Engineer: The target is a DUF4286 family protein from the Telluria group: MSTPKIVYNIVMCYTFSNEWLHKPPGERRDYEGQHIFPILIRYGDRIKRASFDAEAFTTSFSDFMIMETEDLSAYYFMMEELRASPMLTKGYVTISNVIIGINNEYKQQQALL

The starting design is a 69-residue minibinder: SLKEMAKASPEEKARLRDLAENNPLEFAREVAREYLGAVDPGRKLSPGQAETAREFLSEYRDYYLELLQ

Folding the sequences together gives this model.
Amino acid sequence: MSTPKIVYNIVMCYTFSNEWLHKPPGERRDYEGQHIFPILIRYGDRIKRASFDAEAFTTSFSDFMIMETEDLSAYYFMMEELRASPMLTKGYVTISNVIIGINNEYKQQQALL
Amino acid sequence: SLKEMAKASPEEKARLRDLAENNPLEFAREVAREYLGAVDPGRKLSPGQAETAREFLSEYRDYYLELLQ
């Protein structure tokens, strides 16, 4: 039985600006497709992700994304690209918090050593 | 782009609508190619990239279908 690799789970909380939210939905979708989508695709084999709308459940942020990867370097470079994108540099999105943890499989592996 | 997709012929829009309903993964690949062509032209999507495209675009499906009317 092969030793399981560490799987990182990353929760990124972020907030959309009022300027962004006042844009027509179609313009927002097209902007995301132009500036965010290519970055997510580039890392799509190494980082699994899902986004969640949190506006009804907290006042601390608008949304959060859960990312799962065995390759923390890929996460680092993807985040560098996202931070450099117009979406973030123009302030349409602000990252509020990032939480990183390891998969319980790692704890089970250590219990077997 | 989305503007070029909105200006497609009625026949092409009908094809894309049928694709969106019956083969969501392939629809996602076609939409992704529109955006990636400017950024990474000629690159084919791997299975993981295609799944990322499907997940990203699934939240926007109703918008794209309305655009294809």
């Amino acid at each position: 039985m092969s030793t399981p690799k560490i799987v990182y789970n990353i929760v990124m909380c972020y907030t959309f600006s009022n300027e962004w939210l006042h844009k027509p939905p179609g313009e927002r979708r097209d902007y995301e497709g132009q500036h965010i989508f290519p970055i997510l695709i580039r890392y799509g084999d190494r980082i699994k992700r899902a986004s969640f709308d949190a506006e009804a459940f907290t006042t601390s942020f608008s949304d959060f994304m859960i990312m799962e990867t065995e390759d923390l370097s890929a996460y680092y470079f993807m985040m560098e690209e996202l931070r450099a994108s117009p979406m973030l540099t123009k302030g349409y999105v602000t990252i509020s918090n990032v939480i990183i943890g390891i998969n319980n499989e790692y704890k089970q592996q250590q219990a077997l050593l | 782009s989305l503007k070029e997709m909105a200006k497609a012929s009625p026949e092409e829009k009908a094809r894309l609508r049928d694709l969106a309903e019956n083969n969501p993964l392939e629809f996602a690949r076609e939409v992704a190619r529109e955006y990636l062509g400017a950024v990474d032209p000629g690159r084919k999507l791997s299975p993981g990239q295609a799944e990322t495209a499907r997940e990203f675009l699934s939240e926007y499906r109703d918008y794209y279908l309305e655009l294809l009317q």

How does it sit?

Analyst: Every structure and binding effect here is computed, not measured. The binder's fourth helix lays Q49, T52, A53 and F56 against a hydrophobic patch formed by target F37, L40 and I41, with Y35 and L36 from its third helix alongside. At one end, binder S46 and G48 hydrogen-bond to target D45. At the other, binder Y60 and Y63 rest on target R29.

Engineer: Suppose binder Y63, on target R29, were changed by Y63V. Would the design become a poorer binder?

Analyst: Yes, a much poorer one is predicted. The mutant has no reliable pose. Valine is probably too short to replace an aromatic ring lying against arginine.

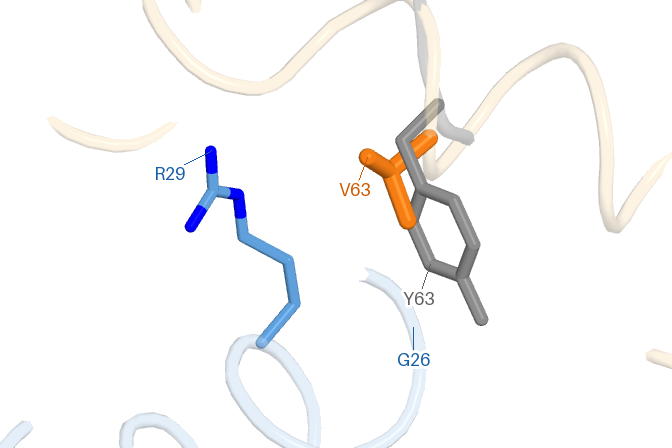
Y63V overlaid on the earlier pose, with the old side chain gray, the new one orange, and target G26 and R29 blue. Here and below, any dashes link polar atoms that lie close in one sampled model; some don't hold up in repeat predictions, and the text doesn't count them.

Engineer: Binder L36 touches target P38 and I41. Is binding stronger or weaker with L36D?

Analyst: Weaker, by prediction, and the placement becomes uncertain. Aspartate likely pays a price for shedding water beside nonpolar residues that cannot offset its charge.

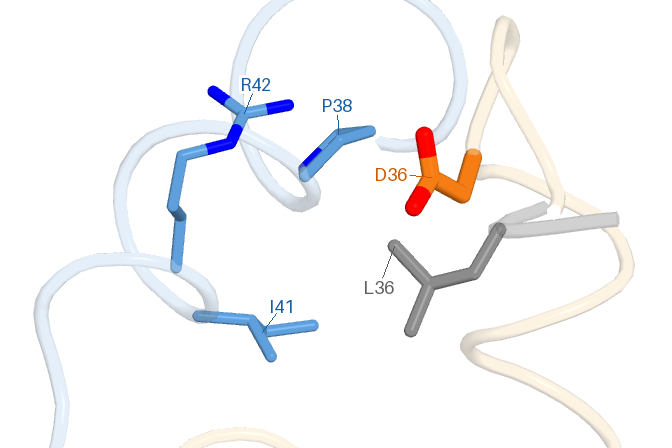
L36D with target P38, I41 and R42.

Engineer: Binder A53 sits against target F37. After A53G, how well does the design bind?

Analyst: Probably far less well, with no dependable pose predicted. Glycine removes a packing methyl group and may also loosen the helix.

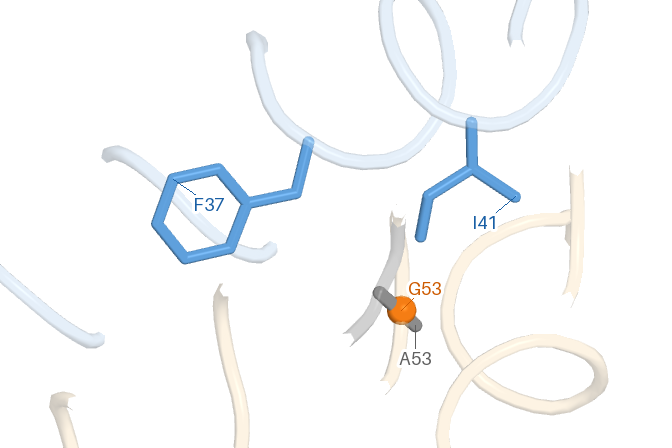
A53G with target F37 and I41.

Engineer: L2, in the binder's first helix, touches target D30. Would L2F make a poorer binder?

Analyst: No, it is predicted to be about as good. Phenylalanine lies against target R29 instead, perhaps an even trade. The starting design remains the reference, the best so far, on which each mutant is built.

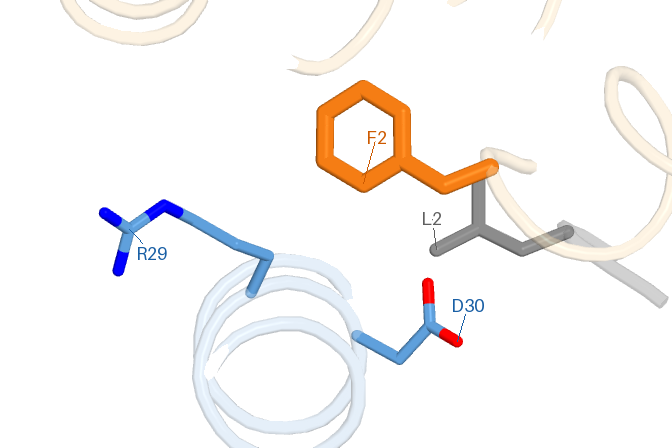
L2F with target R29 and D30.

Engineer: Binder loop residue L45 only grazes target I41. Stronger or weaker with L45F?

Analyst: Much weaker in the prediction, without a settled pose. So slight an original contact doesn't explain that, though the loop may need leucine's particular shape.

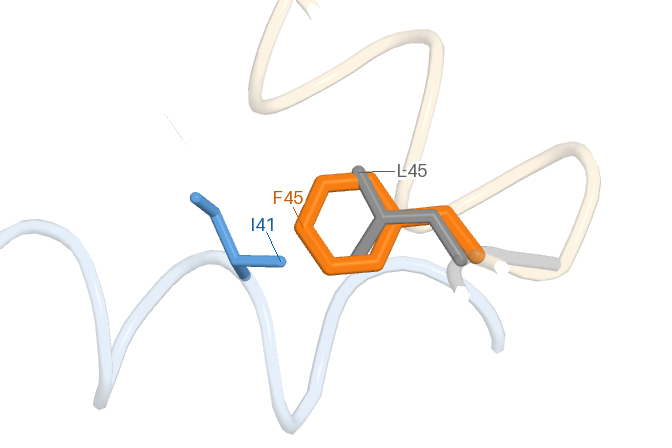
L45F with target I41.

Engineer: Back to binder A53, against target F37. How is binding after A53L?

Analyst: It is expected to be worse, and the mutant cannot be placed with confidence. Since glycine also loses, the space may suit a methyl group and little more.

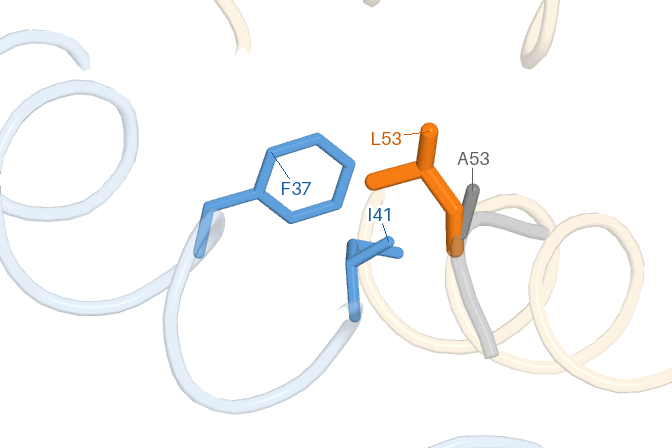
A53L overlaid on the earlier pose, with target F37 and I41.

Engineer: Binder Q49 leans on target I41 and hydrogen-bonds to its backbone. Would Q49L weaken binding?

Analyst: Yes, the predicted loss is large, and no clear pose emerges. Leucine can pack, but its side chain cannot hydrogen-bond, which suggests that glutamine's amide matters here.

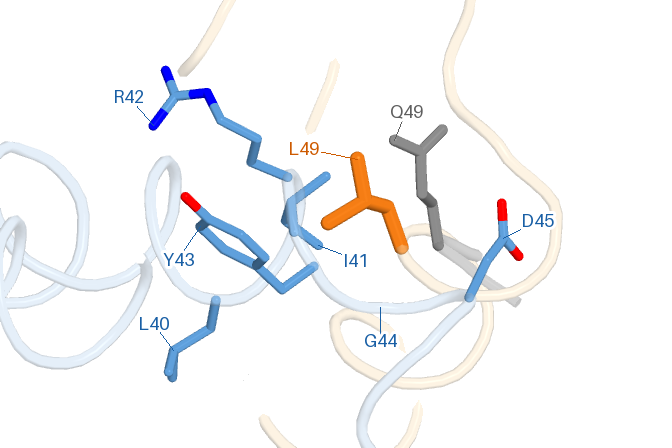
Q49L overlaid on the earlier pose, with target residues L40 through D45.

Engineer: Binder F56 contacts target E32, F37 and L40. Which word fits F56I, stronger or weaker?

Analyst: Stronger, by a wide predicted margin. Isoleucine meets target F37, L40 and I41, and the binder shifts. Binder L36 now reaches target G33, while binder A38 touches target I41 and makes a backbone hydrogen bond to target R42. Binder A32 leaves target F37, and binder Y35 lets go of target D30 and G33. The smaller, branched side chain may let the helix seat better on the hydrophobic patch. This mutant becomes the reference.

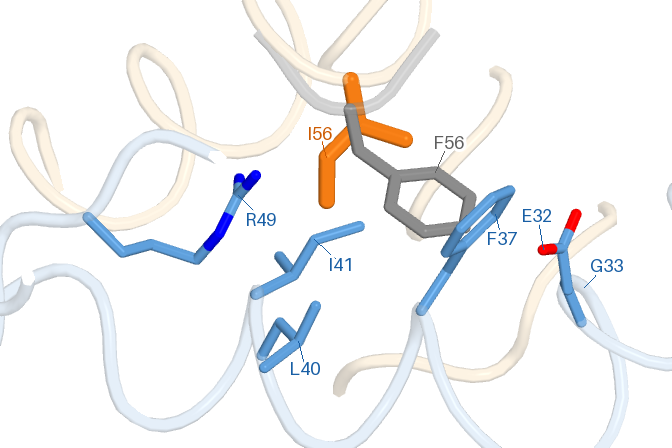
F56I with target E32, G33, F37, L40, I41 and R49.

Engineer: In this reference, binder A53 rests on target I41. How well does the design bind after A53M?

Analyst: Far less well, according to the prediction. Methionine still touches target I41, but the binder moves, and its L36 and A38 lose their newly gained contacts. The extra bulk plausibly pushes the helix out of position.

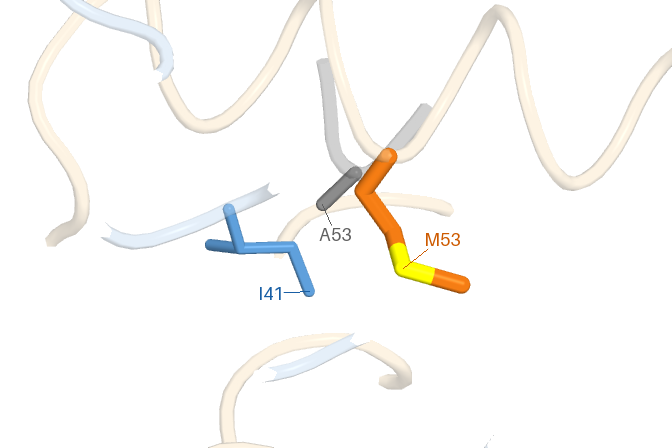
A53M with target I41.

Engineer: Binder loop residue S46 now only brushes target D45. Suppose S46T were present. Would binding suffer?

Analyst: No, it is predicted to improve. Threonine both hydrogen-bonds to target D45 and presses against it. Binder L45 settles onto target I41, although target R42 loses its hydrogen bond with binder A38 and its packing with binder Q49. The added methyl may hold the hydroxyl in a useful orientation. The reference is now F56I/S46T.

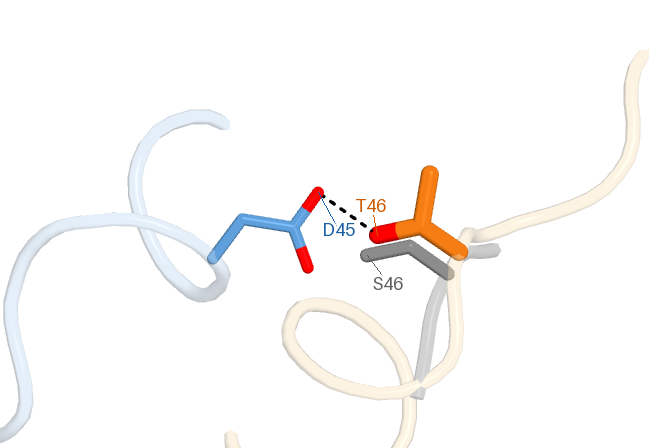
S46T with target D45.

Engineer: On that background, with binder A53 touching target I41, is A53G stronger or weaker?

Analyst: Much weaker, as modelled. Glycine hardly reaches target I41, and a new contact between binder L2 and target R29 apparently cannot compensate. Alanine's methyl seems to matter in both poses.

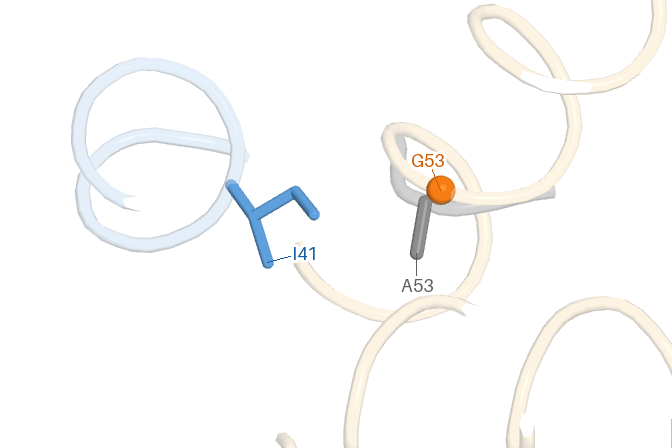
A53G with target I41.

Engineer: Binder Q49 still lies on target I41, but now hydrogen-bonds to the backbone of target R42. How is binding after Q49R?

Analyst: The prediction is far poorer binding. Arginine finds no lasting contact, the pose changes, and binder L45 comes off target I41. Together with the leucine result, this suggests a need for both glutamine's size and its neutral, polar tip.

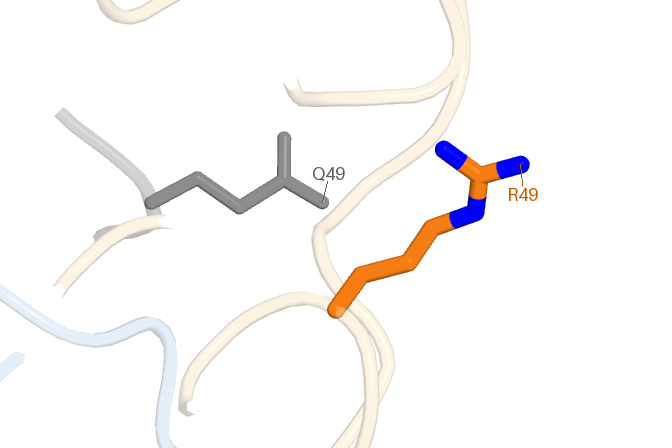
Q49R with the old binder overlaid on the new pose and no target residue near enough to draw.

Engineer: E59, on the binder's fourth helix, forms a salt bridge with target R49. Would E59D make a poorer binder?

Analyst: No, computed binding is about the same. The shorter aspartate loses the bridge, while binder Y60 gains a hydrogen bond to target E32. Either the bridge contributes little or the new bond may offset it. The reference keeps glutamate.

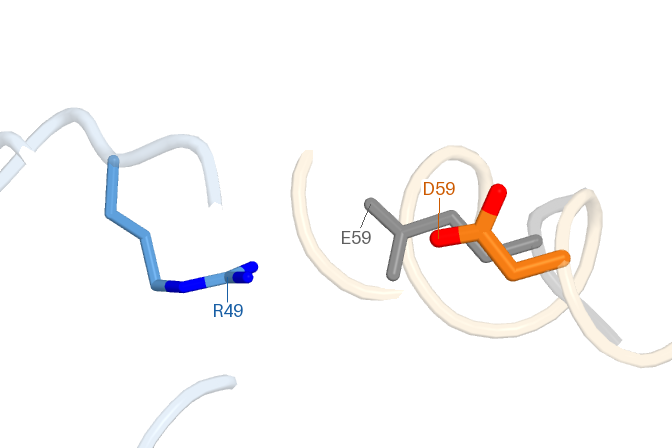
E59D with target R49.

Engineer: A32, on the binder's third helix, just skims target I41. Stronger or weaker with A32H?

Analyst: Predicted binding is much weaker. Histidine does pack against target I41, binder A38 gains contacts with target P38 and R42, and binder Q49 also packs against that arginine. However, binder L2 and K3 lose their backbone hydrogen bonds to target D30, along with K3's packing there. Accommodating the ring may cost the binder its hold at the other end.

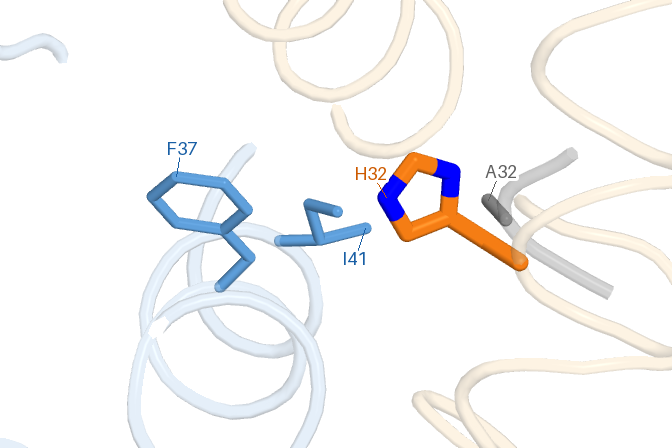
A32H with target F37 and I41.

Engineer: Binder L45 sits on target I41 in the reference. After L45V, how well does the design bind?

Analyst: Much less well, by prediction. Valine keeps no stable contact with the target. Binder K3 gains a salt bridge to target D30, and binder Y35 meets target G33 and F37. Yet the backbone bonds from binder L2 and K3 to target D30 disappear, and binder L36 leaves target G33. With phenylalanine also losing earlier, leucine's reach and shape seem to count for more than hydrophobicity alone.

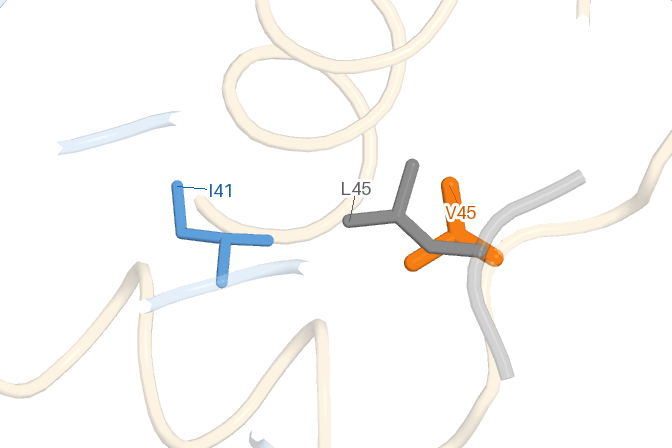
L45V with target I41.

Engineer: Binder Y63 lies against target G26 and R29 and hydrogen-bonds to that glycine's backbone. Suppose Y63G were present. Would binding be poorer?

Analyst: Yes, it is expected to be far poorer. The new glycine makes no persistent contact, and the binder repositions. As with valine, losing the ring and hydroxyl probably frees this end of the helix.

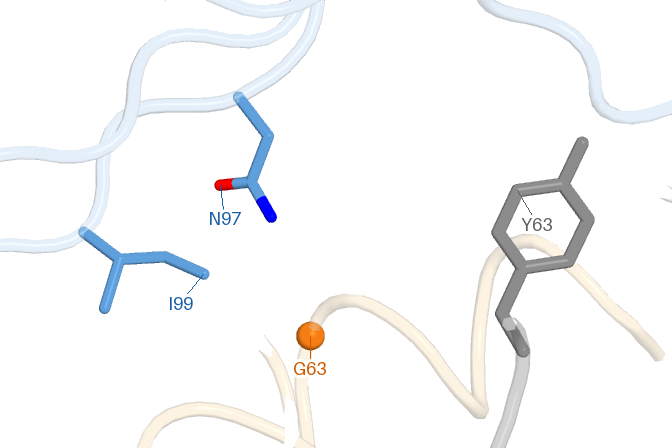
Y63G with the old binder overlaid on the new pose, showing target N97 and I99.

Engineer: Which design is best overall?

Analyst: F56I/S46T, which has a confidently modelled interface and is predicted to bind far better than the starting design: SLKEMAKASPEEKARLRDLAENNPLEFAREVAREYLGAVDPGRKLTPGQAETAREILSEYRDYYLELLQ

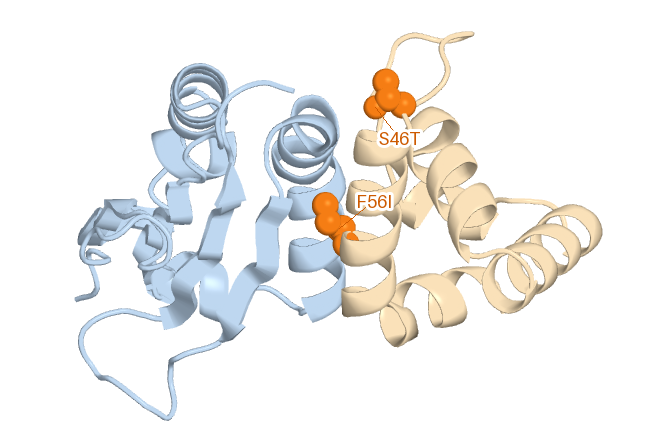
The whole complex, with the target pale blue, the binder pale orange, and the substituted side chains T46 and I56 as orange spheres.

Engineer: What does this target want from a binder?

Analyst: The predictions favor a close fit around target F37, L40 and I41. On the binder, that means isoleucine over phenylalanine at 56, alanine at 53 and leucine at 45. Polar contacts frame this patch: binder T46 offers a hydroxyl to target D45, and binder Q49 offers an amide to the backbone of target R42. At the other end, binder Y63 supplies a ring and a hydrogen bond at target G26 and R29, and the backbone of binder L2 and K3 holds target D30.

Binder position 2 tolerates phenylalanine and 59 tolerates aspartate, with no predicted gain. The predictions argue against glycine or bulky residues at 53, small side chains at 63, leucine or arginine at 49, valine or phenylalanine at 45, aspartate at 36 and histidine at 32. They favor side chains sized to their sites, since a new contact in one place can come with losses elsewhere.